A phenylalanine on a helix, with small hydrophobic side chains and a few acidic ones for company, was the landmark of the site we will look at. It belonged to our target, ATP synthase subunit delta from Gammaproteobacteria.

Here is the target: MAELTTVARPYAKAAFQYAQEQGALNEWSAMLAFTSAAVSEPIVASIVENPAKTAQQQADVLVQLCSDAMDSTRRNFIALVAKNKRLSALPAIAELYESYKAELEKTVDVEVTSAFELDPQHSESLSSALQRRLGRGINLSTVVDPSLIGGVIIRAGDMVIDGSVKGKLAKLAEKLNS

And here is the starting design, a minibinder of 67 residues: QIMEEEEQAKILLRSGNYPAKEAGDIAIMLYLEKFLKEGGDEKEAEQLLKVRIRISRAYDKWEKENQ

A model of the two together, with the target as the first chain:
């Protein structure tokens, strides 16, 4: 299990990043789920594990069994996995892919630090803009910090957007030193 | 090894194409015909067809739930 996960990780990462960039997360979920189920069938496992079969022959069985879930790029992915002799890792690849997808789909806790209290209208506008930018649900909390002078600092996990007057002055000072 | 495999996957996803022939039921029929011509066993071909039918039904359900 741990060894298969280590081998599977590069394929799961590549598939997830590509699927996210193309807006195809659900389609790749389906392809990985169905190819994982297919490779777990004894007849398919025997083909995938048969040293007399070429990588192309092994990829072909999965691609054709799961053709409803394929496009050219997803077929290329299966062909690459077959070329590197990792088809038996498809269940682990699918599992890791779903874990990355689940992390993305979590509602993001966002802390907004502002020089003074945000009224409900500004809070709603900010929440809507963050939802558009991040593509996820937003749990907004606000903190007042008069030292900001004006503007806001937005924290969403490891991401920080500093739109405060204090932060803009700090960035200007940093540029003058470079 | 693993960093190399990740980079290969990213490159292939951007640039390579796996040739497509036919989709759906036509594709599996052509594949099974080739499988048998290349010396494949008829029992194995039947097992592969059964797997295809199960996957096709699961895909139809998934498609409905994600429409």
């Amino acid at each position: 299990m741990a060894e298969l996960t280590t081998v599977a990780r590069p394929y799961a990462k590549a598939a997830f990043q590509y699927a996210q960039e193309q807006g195809a997360l659900n389609e790749w979920s389906a392809m990985l789920a169905f190819t994982s189920a297919a490779v777990s069938e004894p007849i398919v496992a025997s083909i995938v594990e048969n040293p007399a079969k070429t990588a192309q022959q092994q990829a072909d069985v999965l691609v054709q069994l799961c053709s409803d879930a394929m496009d050219s790029t997803r077929r290329n992915f299966i062909a690459l996995v077959a070329k590197n002799k990792r088809l038996s890792a498809l269940p682990a690849i699918a599992e890791l892919y779903e874990s990355y997808k689940a992390e993305l789909e979590k509602t993001v806790d966002v802390e907004v630090t502002s020089a003074f209290e945000l009224d409900p209208q500004h809070s709603e506008s900010l929440s809507s803009a963050l939802q558009r930018r991040l593509g996820r649900g937003i749990n907004l909390s606000t903190v007042v910090d008069p030292s900001l002078i004006g503007g806001v600092i937005i924290r969403a996990g490891d991401m920080v957007i500093d739109g405060s007057v204090k932060g803009k002055l700090a960035k200007l000072a940093e540029k003058l030193n470079s | 090894q693993i960093m190399e495999e990740e980079e290969q996957a990213k490159i292939l996803l951007r640039s390579g194409n796996y040739p497509a022939k036919e989709a759906g039921d036509i594709a599996i029929m052509l594949y099974l015909e080739k499988f048998l011509k290349e010396g494949g066993d008829e029992k194995e071909a039947e097992q592969l067809l059964k797997v295809r039918i199960r996957i096709s039904r699961a895909y139809d359900k998934w498609e409905k739930e994600n429409q």

The structures were computed, so every effect on binding is a prediction, not a measurement.

The binder's third helix lay across that phenylalanine, the target's F34, while its second helix ran past the target's Q64 and S67. Each candidate was made by mutating the best binder so far, which I will call the reference.

The first candidate carried G24→R, in the second helix, where glycine had made a backbone hydrogen bond to the target's S67. It was predicted to improve binding and became the reference. Arginine lay against the target's S67 and D68 and formed a salt bridge with the latter. That pairing probably helped, although the binder's own D60 now sat near the same negative charge.

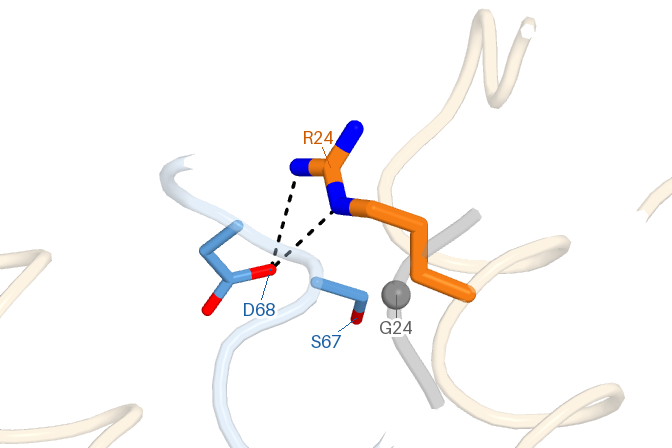
G24→R beside target S67 and D68, with the old residue in gray, the new in orange and the target's in blue. The close-ups each come from a single predicted structure, whose polar contacts are dashed; the text counts only contacts that most of the models share.

Next, R24→S replaced that bridging arginine. This candidate was inferior by the score. Serine hydrogen-bonded to the target's D68, and the binder's first helix picked up contacts, but these apparently did not repay the lost charge pair.

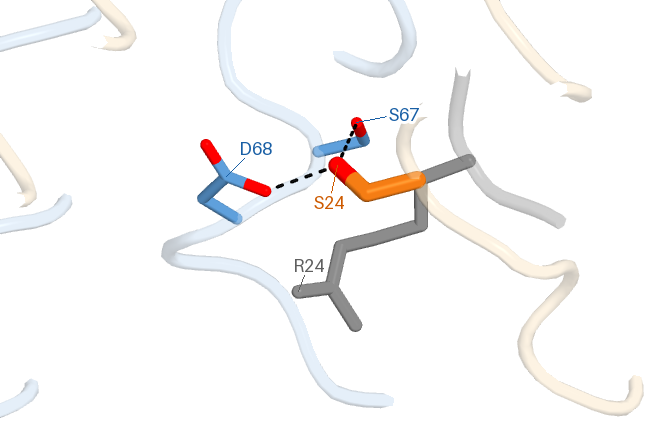
R24→S with target S67 and D68.

R24→Q + I55→V changed the same arginine along with a third-helix isoleucine that rested on the target's F34, A38 and C66. The pair was less likely to bind, by the model. Glutamine kept only the target's S67, and the shorter valine no longer reached A38. Either loss could have mattered.

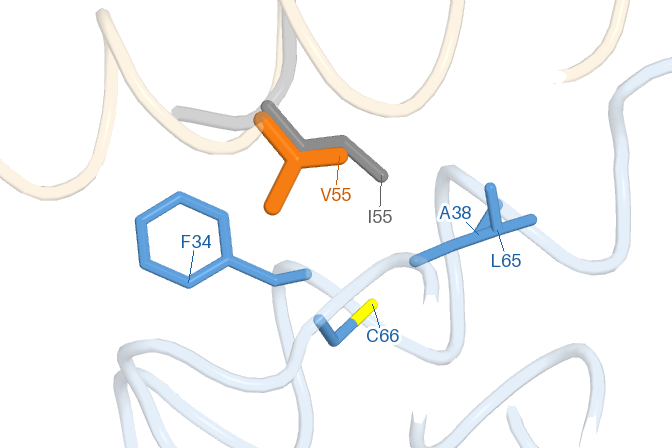
I55→V among target F34, A38, L65 and C66.

In Y31→Q + Q47→E, the second-helix tyrosine had covered the target's D60, V61 and Q64, and the third-helix glutamine had touched its I43. The mutations were predicted to impair binding. E47 kept its contact, but Q31 found no steady partner, and the binder shifted. I suspect the missing ring, though it was not tested alone.

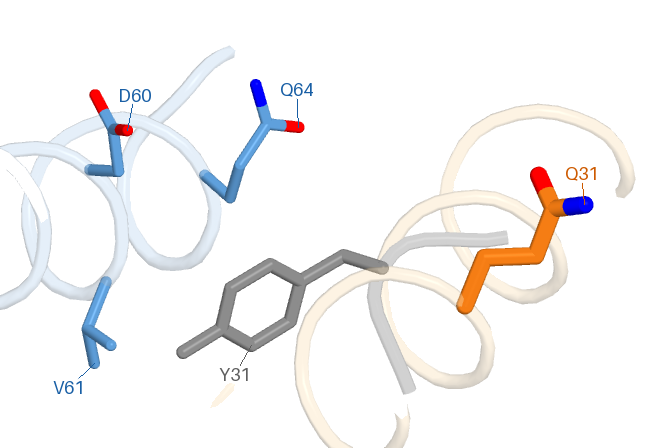
Y31→Q facing target D60, V61 and Q64.

I28→R + V51→R replaced a second-helix residue lying against the target's Q64 and a third-helix residue against its E41 and L65. By the score, this candidate was far inferior. The model could not place the binder reliably, so we can only guess that long, charged side chains fitted poorly near the target's leucine.

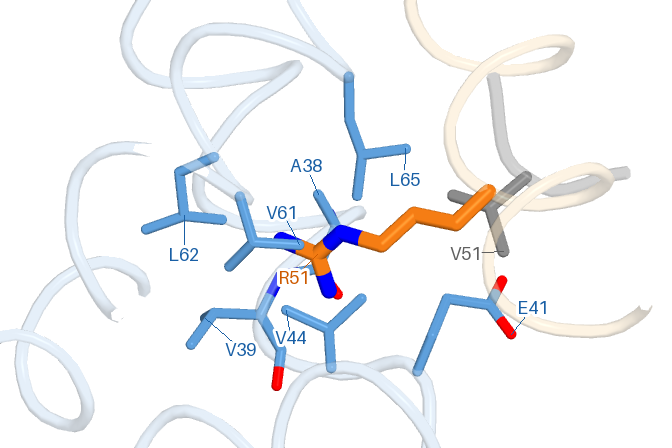
V51→R laid onto the earlier design's pose, with target A38, V39, E41, V44, V61, L62 and L65.

L48→V + I55→L altered two third-helix residues, the first touching the target's I43 and I47, the second its F34, A38 and C66. The model made this one far less likely to bind. Again there was no trustworthy arrangement to inspect. Both mutations kept the side chains hydrophobic, which suggests that size and branching mattered at one or both positions.

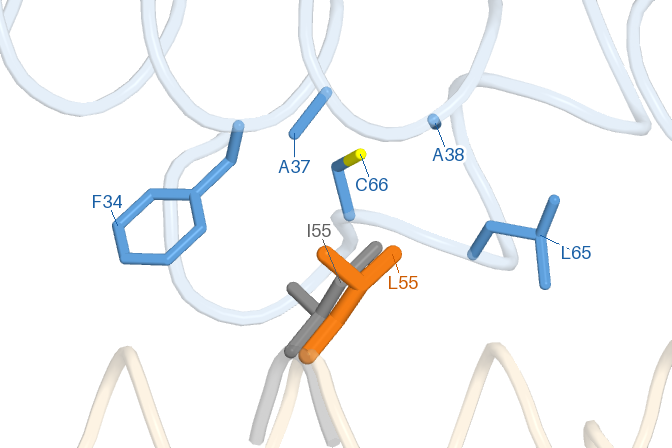
I55→L with target F34, A37, A38, L65 and C66.

R24→G + E44→Q took the arginine bridging to the target's D68 back to glycine and changed a third-helix glutamate beside its I43. The result was inferior by the score. Q44 kept that contact, while glycine only grazed the target's S67, pointing again to the arginine's value.

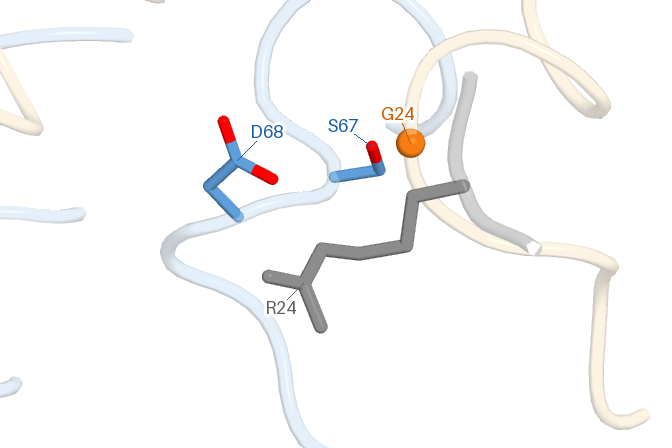
R24→G near target S67 and D68.

K21→G + Y31→I combined a second-helix lysine that had no steady partner with the tyrosine over the target's D60, V61 and Q64. It was predicted to impair binding severely. Neither new residue held a contact, the binder moved, and its I28 left the target's Q64. Losing the ring may explain this, but glycine could also have loosened the helix.

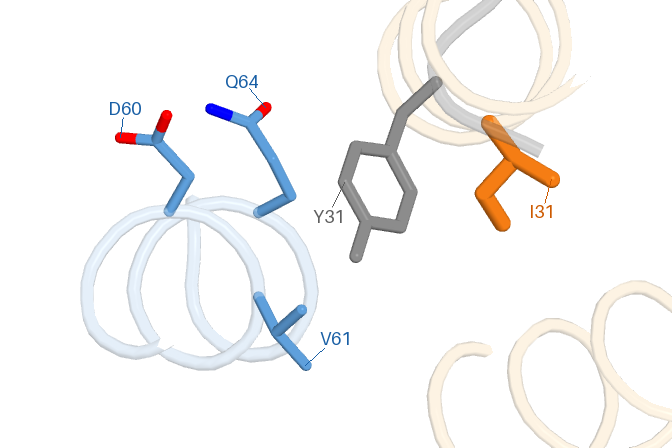
Y31→I opposite target D60, V61 and Q64.

Then came I28→F, at the isoleucine lying against the target's Q64. This candidate was superior by the score and took over as the reference. Phenylalanine reached both Q64 and L65 on the target, the binder shifted, and its E38 gained a hydrogen bond to the target's Q57. The broad ring probably covered hydrophobic surface that isoleucine had missed.

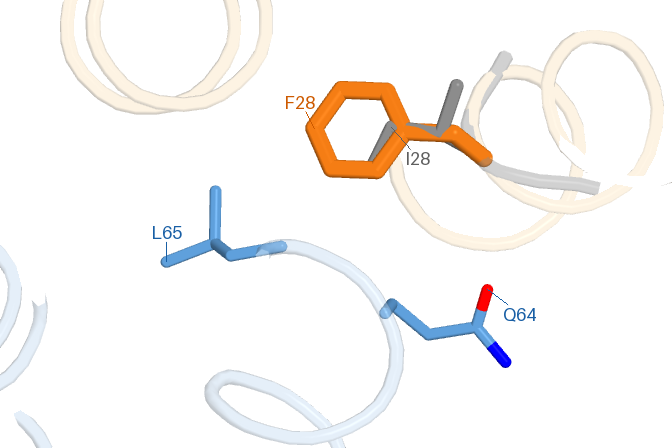
I28→F with target Q64 and L65.

V51→M changed the valine next to the target's E41 and L65. Predicted binding was about the same, and the reference stayed. Methionine also reached the target's A38 and V44, but the binder's L48 and I55 lost touch with the target's I47 and A38, respectively. Gains and losses may have cancelled.

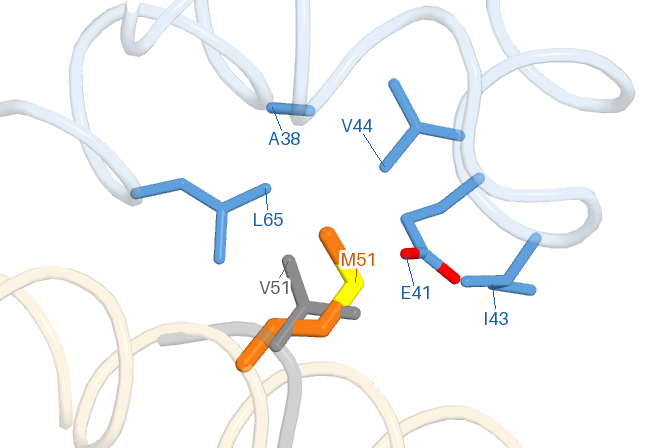
V51→M amid target A38, E41, I43, V44 and L65.

In K34→H + E44→R, the second-helix lysine had formed a salt bridge with the target's D60, and the glutamate had touched its I43. By the model, the candidate was less likely to bind. R44 kept that contact and added a hydrogen bond to the target's S46. Histidine, however, had no steady partner, and the bond to the target's Q57 disappeared, losses that plausibly outweighed the gain.

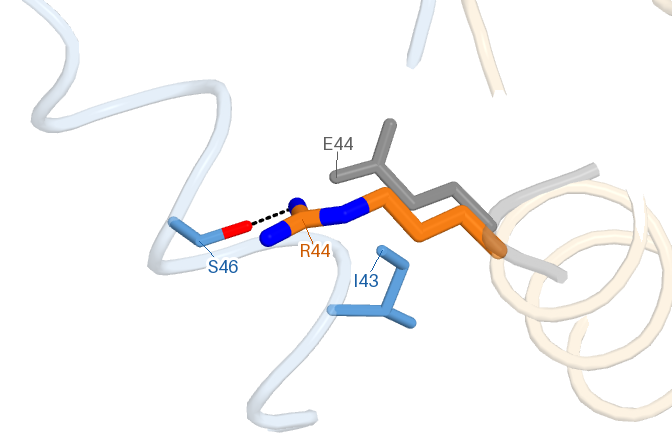
E44→R beside target I43 and S46.

R24→H + E44→F exchanged the arginine on the target's S67 and D68 and the glutamate on its I43. It proved far inferior by the score. Phenylalanine spread over the target's I43 and I47, but histidine offered D68 a hydrogen bond in place of a salt bridge, and the bond to Q57 was lost. A mostly neutral histidine was probably a poor substitute, though either mutation could have contributed.

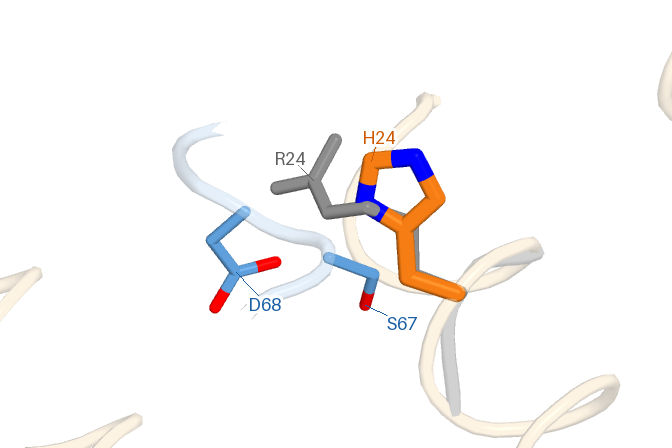
R24→H with target S67 and D68.

Q1→S + E6→I involved the binder's tip and first helix, at positions with no steady target contact in the reference. Together they were predicted to improve binding, and both were carried forward. Neither new residue engaged the target, so the contacts did not explain the gain.

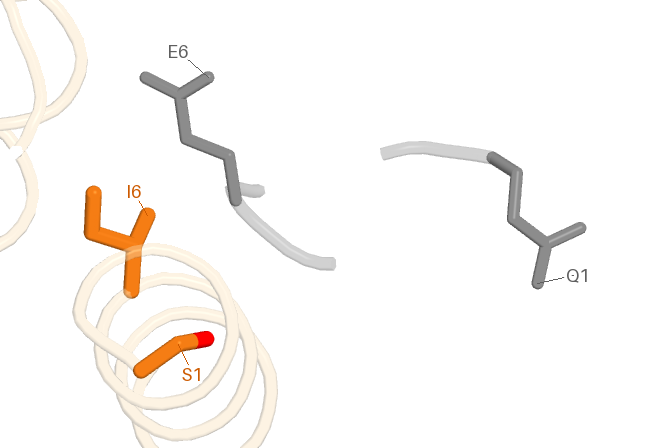
Q1→S + E6→I, with the old binder laid onto the new pose and no target residue close enough to draw.

S56→N replaced a third-helix serine that hydrogen-bonded to the target's D68. The candidate was about level by the score and was not kept. Asparagine only brushed D68, and some other contacts faded, perhaps offset by a new hydrogen bond from the binder's R52 to the backbone of the target's L65.

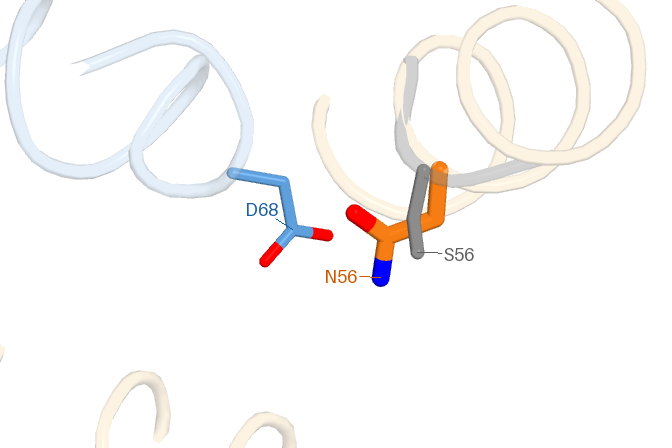
S56→N next to target D68.

E5→K + P19→T changed the first helix and the loop after it, where neither residue was in steady contact with the target. This candidate was more likely to bind, by the model, and became the reference. The new residues also lacked partners, although the binder's W62 gained a contact with the target's E27. Any effect was presumably indirect.

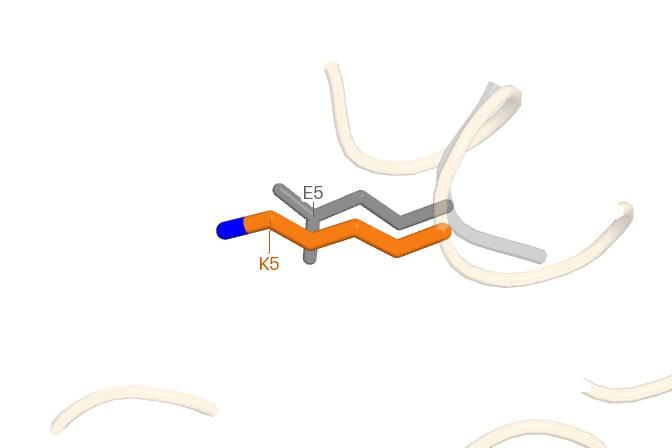
E5→K, with no target residue near enough to draw.

A27→T + R54→E altered a second-helix alanine that grazed the target's Q64 and a third-helix arginine that formed a salt bridge with its E41. Predicted binding hardly changed, so the reference stood. Threonine still only grazed Q64, while E54 faced a like charge. That salt bridge seems to have contributed little.

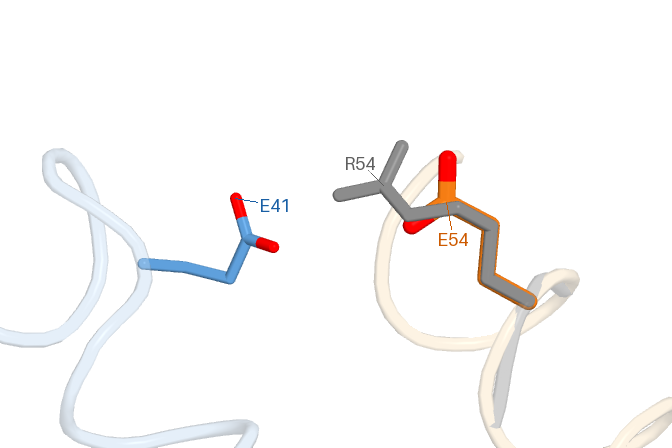
R54→E facing target E41.

V51→I + A58→G changed third-helix residues resting on the target's E41 and L65, and on its F34. The score was essentially unchanged, and neither was kept. Isoleucine held the valine's contacts, glycine scarcely met F34, and the binder's L48 lost the target's I47. Those small packing losses were apparently tolerable.

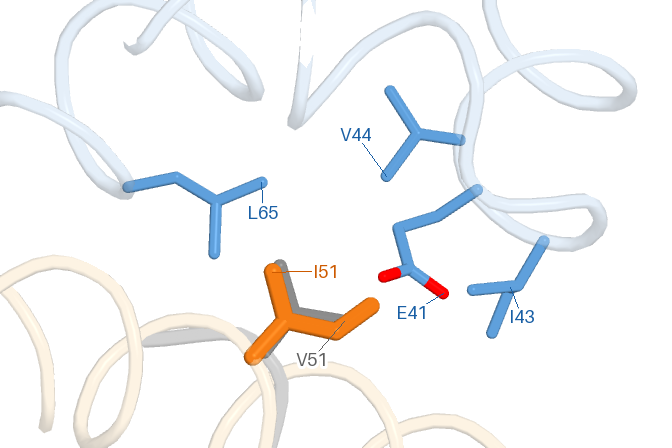
V51→I among target E41, I43, V44 and L65.

Y59→K replaced a third-helix tyrosine that lay on the target's F34, D68 and A69 and hydrogen-bonded to the backbone of D68. The mutation was predicted to impair binding. Lysine touched the same residues without that bond, and the binder's K21 lost a salt bridge to the target's D68. The ring and hydroxyl probably suited this spot better than another positive charge.

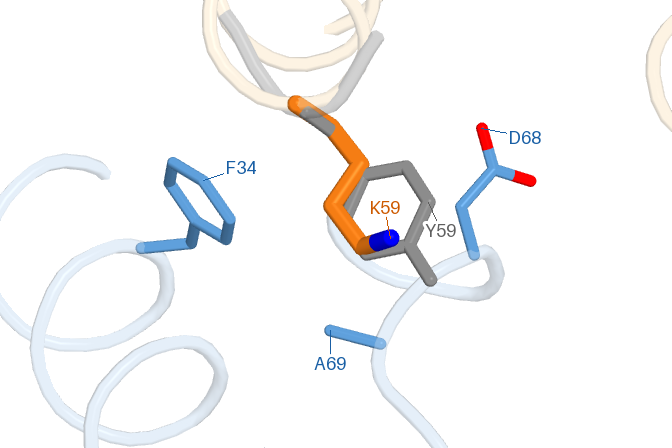
Y59→K with target F34, D68 and A69.

That left Q1→S + E5→K + E6→I + P19→T + G24→R + I28→F as the best design, far superior to the start by the score and with a confidently predicted interface.

Here is its sequence: SIMEKIEQAKILLRSGNYTAKEARDIAFMLYLEKFLKEGGDEKEAEQLLKVRIRISRAYDKWEKENQ

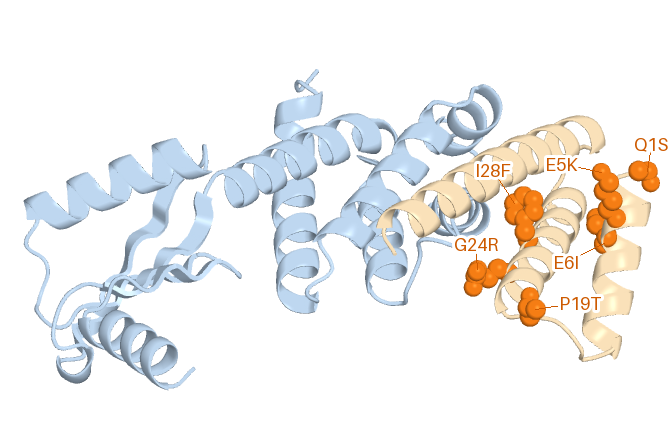
The whole final complex, with the target in pale blue, the binder in pale orange and side chains that differ from the start as orange spheres.

So what did this target want? The predictions favored an interface carried by the binder's second and third helices. The second supplied arginine at 24 for the target's D68, phenylalanine at 28 over its Q64 and L65, and, judging from paired mutations, tyrosine at 31 and lysine at 34 near its D60. The third laid L48, V51 and I55 along the hydrophobic patch, with Y59 linking the target's F34 to the backbone of its D68.

Binder position 51 accepted larger hydrophobic side chains, and 54, 56 and 58 tolerated the changes tried. The predictions argued against giving up the arginine at 24 or the tyrosines at 31 and 59, against putting arginines at both 28 and 51, and against reshaping 48 and 55 together, even with other hydrophobic side chains.